Interviewer: A loop methionine sits amid the site on our target, a DUF3846 domain-containing protein. The binder is a 92-residue minibinder.

Target: MTKSNMVTMVTVKASGEIVEAEVAINNLRAFQTAVGGDIQVIPYCELFEHKDIIRKCIALCDEEGKLKGKPVNRTATAMWHRGLAERLGAFRMDVLVGDIAFVFGDPEIMAQF

Starting binder: GYKDMINAYEQQLEVLNLIEKAYEKNKKLSIKKFVEPYKESHPYAYDHVIALIDVLIKRLGDEEANKKYYSKVSDMKKFIKKQLKKLRKLEQ

Backbone model:
């Protein structure tokens, strides 16, 4: 059934706007459109609070966002740094740029990622 | 362009320098309280400090969290200075 292929994508735009969509897990173009380029998984950015529930997620950015000079994403960067500190005790100063997509859903569907 | 990234790193470096100097004068400094006045003027720096210090306080308690944060300031500044040098060349 088509419902077994759907995941939630919450895009945190560099502007601060938050956009939520339901997308098929195999719809690569939807993920590329959300980040504005070829996708790259952001390491250690694996939790997202959605409607007061902590979800395990995959976070995506534009692979070439820094080369393209995209604006800094203040919100996503803070989330990433908090996650690195919580998980690894690591102090990272690198920034995330452009629009960042947080993808979560049924673990069996997400495993296809 | 690269000006937005440069601005973010410059805010972080400025606030890290202020934290470093303040902690060296007072080893009981609350870094979290110290940065509150910068929330509106240095939002990138504020966000970064809060993200890290909140985790450290939860794990270590207040005094040890501030000591641990301070122990990493030199490394954080080195990273930022390297990024700024690279970004400023790209702006040329």
């Amino acid at each position: 059934m088509t419902k077994s292929n759907m995941v939630t994508m919450v895009t945190v735009k560099a502007s601060g706007e938050i956009v939520e969509a339901e997308v098929a897990i195999n719809n690569l173009r939807a993920f590329q459109t959300a980040v504005g380029g070829d996708i790259q998984v952001i390491p250690y950015c694996e939790l997202f609070e959605h409607k007061d529930i902590i979800r395990k997620c995959i976070a995506l950015c534009d692979e070439e966002g820094k080369l393209k000079g995209k604006p800094v994403n203040r919100t996503a960067t803070a989330m990433w740094h908090r996650g690195l500190a919580e998980r690894l005790g690591a102090f990272r100063m690198d920034v995330l740029v452009g629009d960042i997509a947080f993808v979560f859903g049924d673990p069996e569907i997400m495993a296809q990622f | 362009g690269y000006k937005d990234m440069i601005n973010a790193y410059e805010q972080q470096l400025e606030v890290l320098n202020l934290i470093e100097k303040a902690y060296e004068k007072n080893k009981k400094l609350s870094i979290k309280k110290f940065v509150e006045p910068y929330k509106e003027s240095h939002p990138y720096a504020y966000d970064h400090v809060i993200a890290l210090i909140d985790v450290l306080i939860k794990r270590l308690g207040d005094e040890e969290a501030n000591k641990k944060y301070y122990s990493k300031v030199s490394d954080m500044k080195k990273f930022i200075k390297k990024q700024l040098k690279k970004l400023r060349k790209l702006e040329q």

Designer: All structures and effects here are computed predictions, unconfirmed by experiment.

Interviewer: The first candidate carries H48K in the binder's helix 3. His48 touches target His81 and Met93 and hydrogen-bonds to the Arg92 backbone. What happens?

Designer: The edit is predicted to destabilize the complex greatly, leaving no reliable pose. A long, charged lysine probably fits poorly beside the nonpolar methionine.

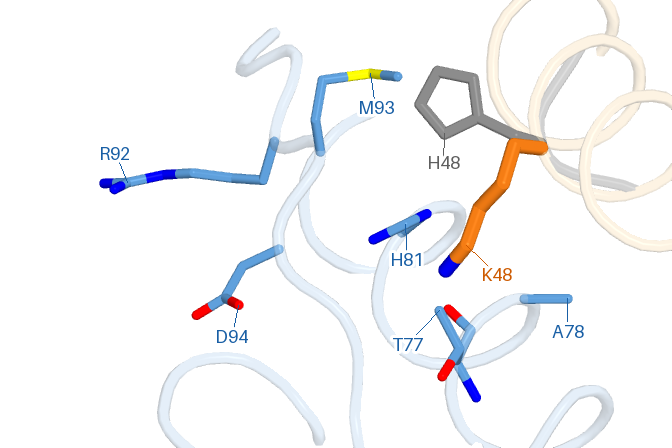
H48K overlaid on the earlier pose, old side chain gray and new orange, with target residues including His81, Arg92 and Met93 in blue. Each close-up shows one of several predicted models, with close polar atoms joined by dashes; the description keeps to bonds found in a majority of the models.

Interviewer: What about D4N with M76K? Asp4, in helix 1, touches target Pro71 and Val72 and hydrogen-bonds to the latter's backbone. Met76, in helix 4, meets target Phe91 and Met93.

Designer: The modelled interaction gets much weaker, and the binder's placement is uncertain. Either losing aspartate's charge or putting lysine against nonpolar residues could be responsible.

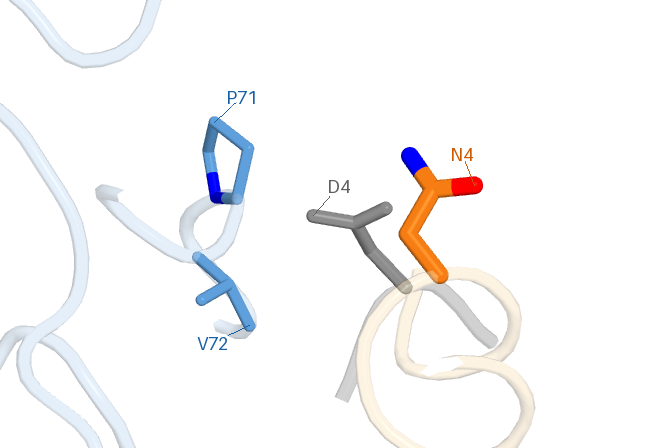
D4N overlaid on the earlier pose, beside target Pro71 and Val72.

Interviewer: And K72Q with M76F? Both old residues lie against target Phe91, and Met76 also reaches target Met93.

Designer: The pair is predicted to stabilize the complex and becomes the parent sequence for further edits. Gln72 touches target Ala90, Phe76 rests on target Met93, and binder His48 loses its backbone bond. An aromatic ring may suit the methionine, though neither edit is isolated.

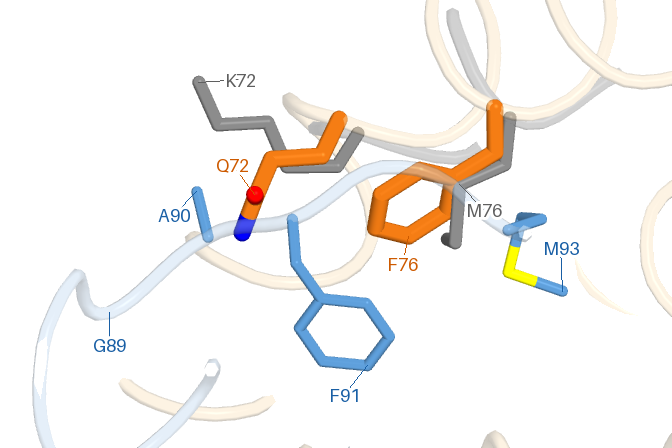
M76F and K72Q with target Ala90, Phe91 and Met93.

Interviewer: Binder Met5 sits among target Lys66, Gly69, Val72 and Val97. How does M5Y fare?

Designer: It is predicted to destabilize the complex severely, with no dependable pose. The rigid ring may not fit where methionine can bend.

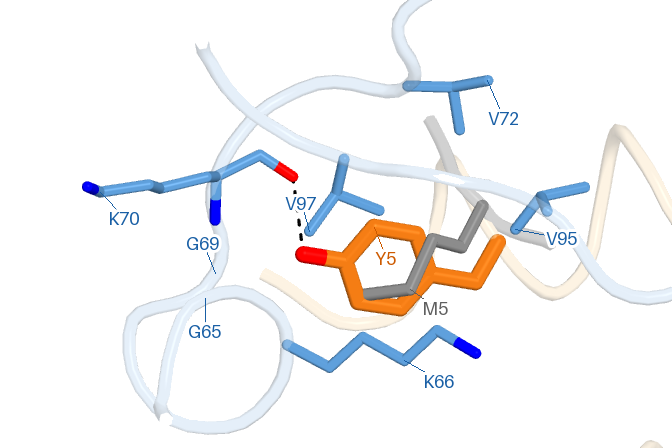
M5Y among target Lys66, Gly69, Val72 and Val97.

Interviewer: Suppose M5A comes with D47M, replacing a helix 3 aspartate that forms a salt bridge with target Arg74?

Designer: The modelled interaction gets weaker. Ala5 only grazes target Val72, while Met47 lies against target Thr77, Ala78 and His81. Those contacts apparently cannot repay the lost packing and salt bridge.

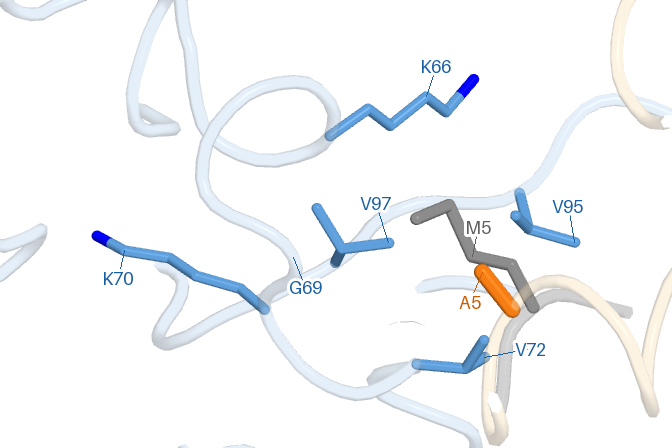
M5A with target Lys66, Val72 and Val97.

Interviewer: What of D4H and Q72A, where Asp4 holds the target's Val72 backbone and Gln72 touches its Ala90?

Designer: Together they are predicted to destabilize the complex greatly. Yet His4 keeps aspartate's contacts, and Ala72 meets target Phe91, so the contacts do not explain the drop.

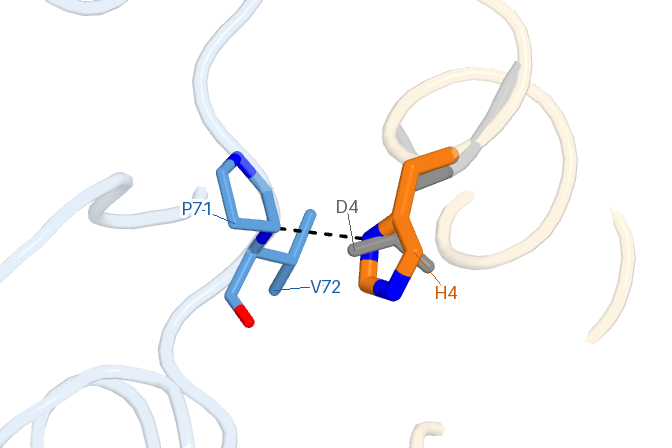
D4H beside target Pro71 and Val72.

Interviewer: Another candidate pairs M5V, at the site by target Val72, with I80R, where a helix 4 isoleucine touches target Met93. The result?

Designer: The modelled interaction gets weaker. Val5 reaches only target Val72. Arg80 bonds to the target's Arg92 and Met93 backbones, but binder Gln12, Phe76 and Phe79 lose contact with that methionine. Thinner packing at either site may be the cost.

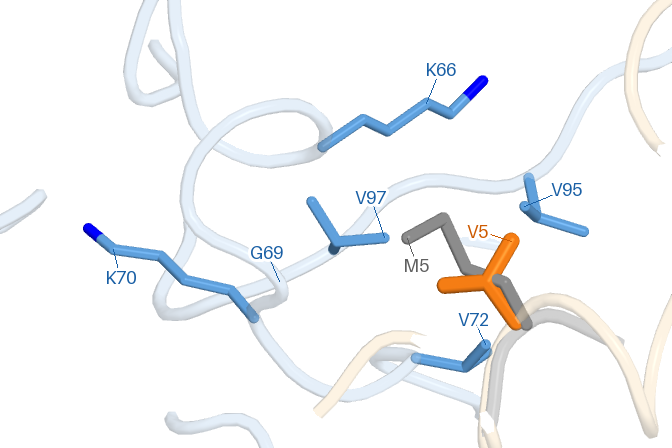
M5V near target Lys66, Val72 and Val97.

Interviewer: And M5R with A51S? Met5 adjoins target Lys66, and Ala51, in helix 3, touches target His81 and Arg82.

Designer: This combination is predicted to destabilize the complex. Arg5 keeps much of the packing and bonds to the target's Lys66 backbone, but brings two positive charges together. Ser51 trades its packing for a bond to the target's Ala78 backbone. Either the repulsion or that trade could hurt.

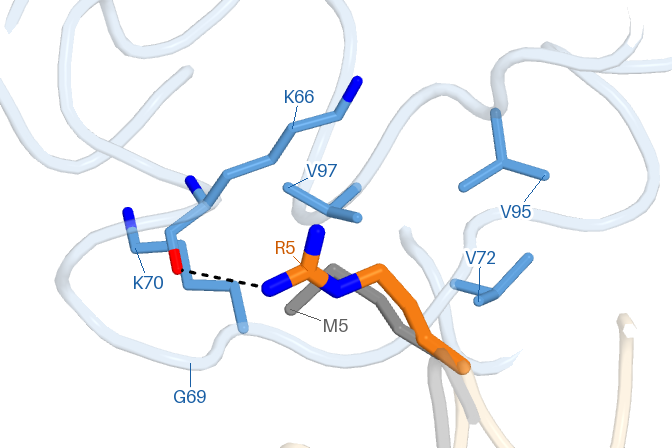
M5R with target Lys66, Val72, Val95 and Val97.

Interviewer: How about M5Q at that same site, plus S74K, replacing a helix 4 serine with no lasting target contact?

Designer: The modelled interaction gets stronger, and both edits join the parent sequence. Gln5 hydrogen-bonds to the target's Lys66 and Lys70 backbones while still touching its Lys66, Val72 and Val97. Binder Lys74 finds no steady partner, so the flexible, neutral glutamine is the likelier contributor, though that is unproven.

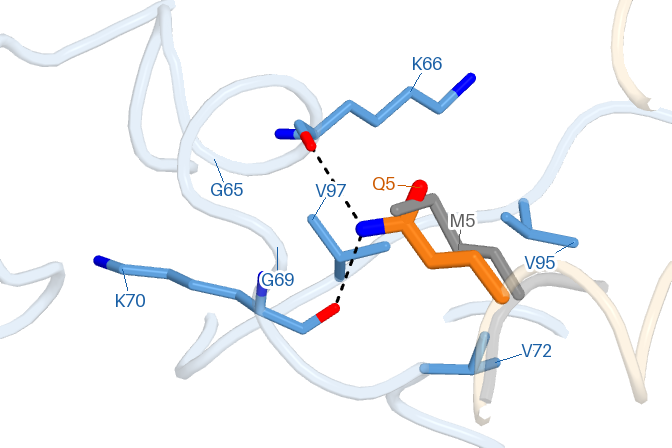
M5Q among target Lys66, Lys70, Val72 and Val97.

Interviewer: What if Q5F replaces that backbone-bonding glutamine?

Designer: That is predicted to destabilize the complex sharply, and no trustworthy pose emerges. Phenylalanine cannot make those bonds and, like tyrosine, may be too bulky.

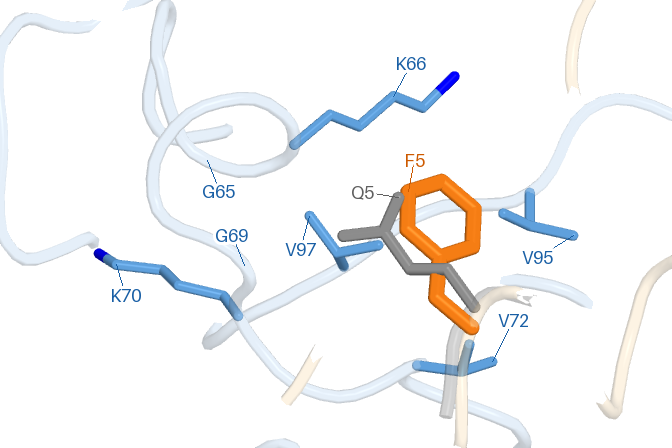
Q5F near target Lys66, Lys70 and Val72.

Interviewer: In helix 3, Pro43 touches target Arg74, and Leu52 touches target Ala85 and Phe91. What do P43Q and L52M do?

Designer: With these, the modelled interaction gets weaker. Gln43 adds a hydrogen bond to target Arg74, and Met52 meets target His81 and Phe91. Contacts elsewhere come and go, leaving no clear cause.

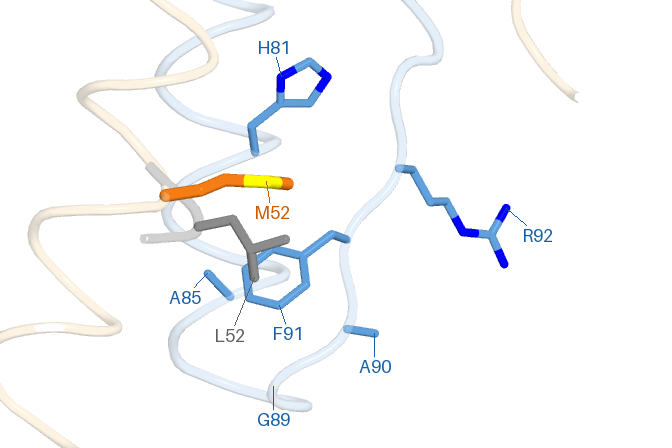
L52M with target His81, Ala85 and Phe91.

Interviewer: And Y9K with F76R? Tyr9, in helix 1, bonds to target Asp94 and touches Val95, while Phe76 covers target Met93.

Designer: The modelled interaction gets far weaker, without a credible pose. Both edits swap rings for positive charges, plausibly a poor match for these nonpolar partners.

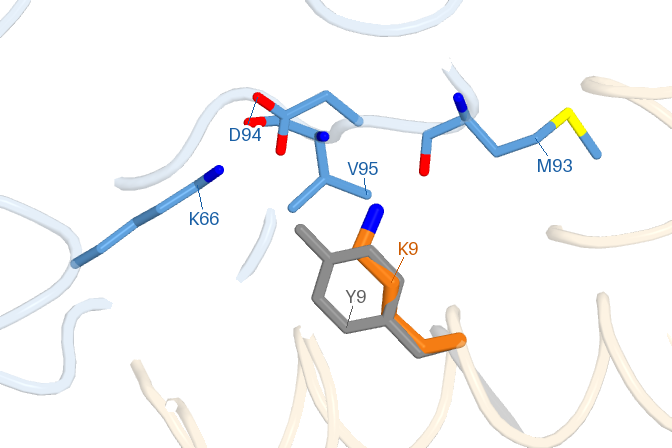
Y9K overlaid on the earlier pose, near target Lys66, Asp94 and Val95.

Interviewer: Binder His48 now lies against target His81, Phe91 and Met93. What does H48A do?

Designer: It is predicted to stabilize the complex greatly and enters the parent sequence. Ala48 only brushes those residues, but binder Ala8 gains contact with target Val72, binder Asp47 with target Ala78, and binder Gln12 exchanges packing on target Met93 for a backbone bond. A small side chain may let the helices settle better, which also fits the lysine result.

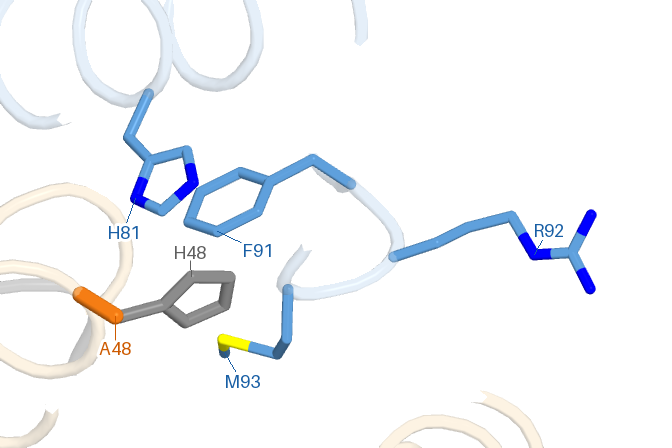
H48A beside target His81, Phe91 and Met93.

Interviewer: What about Y9L with D47H? Tyr9 now bonds to target Lys66 and Asp94, and Asp47 pairs with target Arg74.

Designer: They are predicted to destabilize the complex. Leu9 scarcely reaches target Met93 and Val95, and His47 just skims target Arg74. The missing hydrogen bonds, salt bridge or both probably matter.

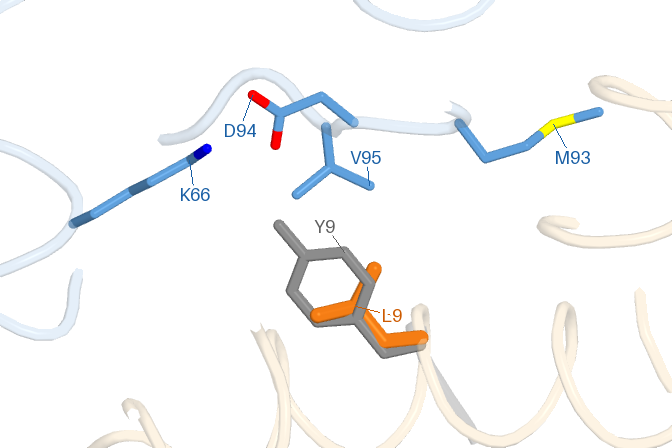
Y9L with target Lys66, Met93, Asp94 and Val95.

Interviewer: And D4L with V55T? Asp4 bonds to the target's Val72 backbone, and Val55, in helix 3, touches target Ala85 and Glu86.

Designer: Here the modelled interaction gets weaker. Leu4 retains only target Pro71, Thr55 only target Ala85, and binder Lys58 loses its salt bridge to target Glu86. Any of these losses could contribute.

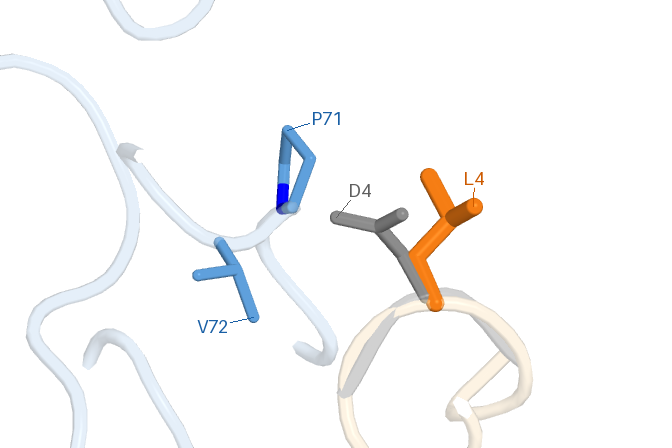
D4L beside target Pro71 and Val72.

Interviewer: D4Y and Q12E replace residues bonded to the target's backbone at Val72 and Met93, respectively. What follows?

Designer: The pair is predicted to destabilize the complex heavily, leaving its arrangement unclear. Tyrosine may be too large, or glutamate's charge unwelcome near target Asp94.

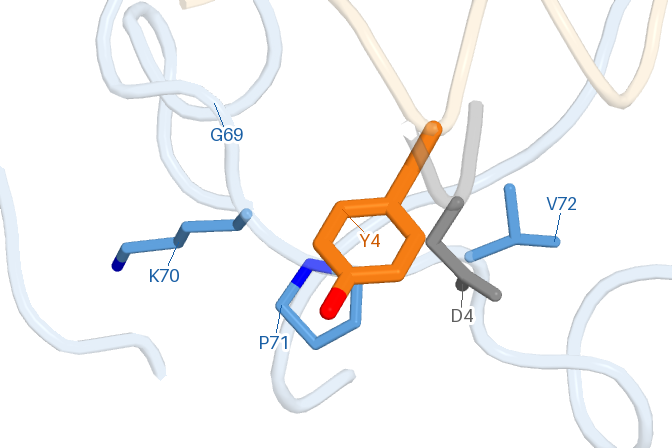
D4Y near target Lys70, Pro71 and Val72.

Interviewer: Binder Arg59, in helix 3, bonds to the target's Glu86 backbone. What about R59N?

Designer: The modelled interaction is essentially unchanged, so the parent sequence stays. Asn59 has no lasting target contact, and binder Lys58 loses its salt bridge, suggesting these polar links add little.

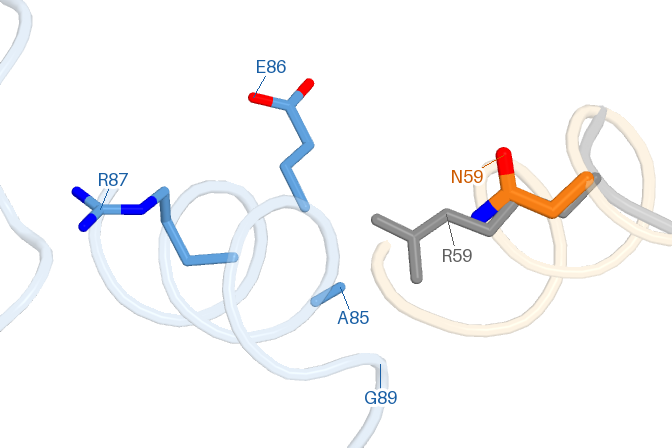
R59N with target Ala85, Glu86 and Arg87.

Interviewer: And Q72H, where the glutamine now only grazes target Gly89 and Ala90?

Designer: Predicted stability stays about level, and the edit is not kept. His72 rests against target Ala90, apparently too minor a contact to matter.

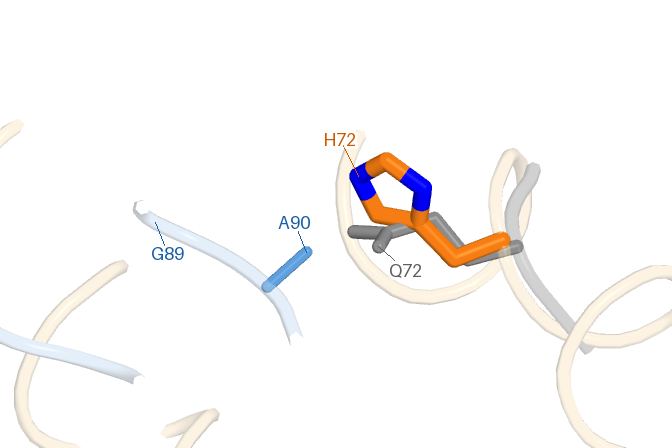
Q72H beside target Gly89 and Ala90.

Interviewer: Which candidate is best overall?

Designer: The one carrying M5Q, H48A, K72Q, S74K and M76F. Its modelled interaction is much stronger than at the start, and its interface is predicted with confidence.

Final binder: GYKDQINAYEQQLEVLNLIEKAYEKNKKLSIKKFVEPYKESHPYAYDAVIALIDVLIKRLGDEEANKKYYSQVKDFKKFIKKQLKKLRKLEQ

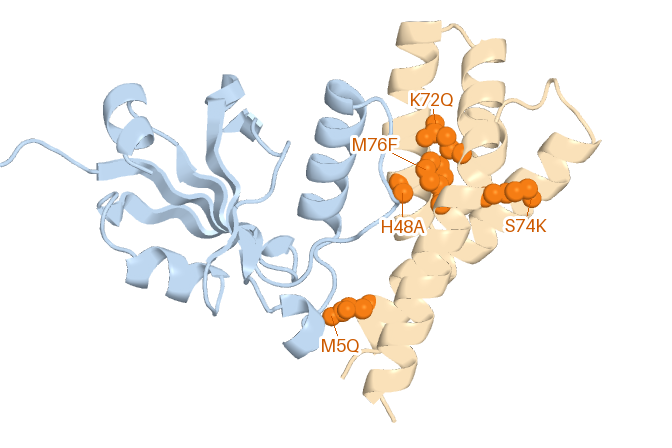
The whole final complex, target pale blue and binder pale orange, with side chains that differ from the start as orange spheres.

Interviewer: So what does this target want from a binder?

Designer: The predictions favor nonpolar packing around target Met93 from binder Phe76, Phe79 and Ile80, with a small alanine at binder position 48. In helix 1 they favor Asp4, a flexible, neutral Gln5 and Gln12 for bonding to the target's backbone, plus Tyr9 for both packing and hydrogen bonds. In helix 3, they favor an acidic Asp47 opposite target Arg74, and nonpolar Ala51, Leu52 and Val55. Several of these preferences rest on paired edits and are tentative. On the binder, the predictions argue most clearly against aromatic rings at position 5 and lysine at 48, and less certainly against replacing Asp4 or placing positive charges at 76 or 80.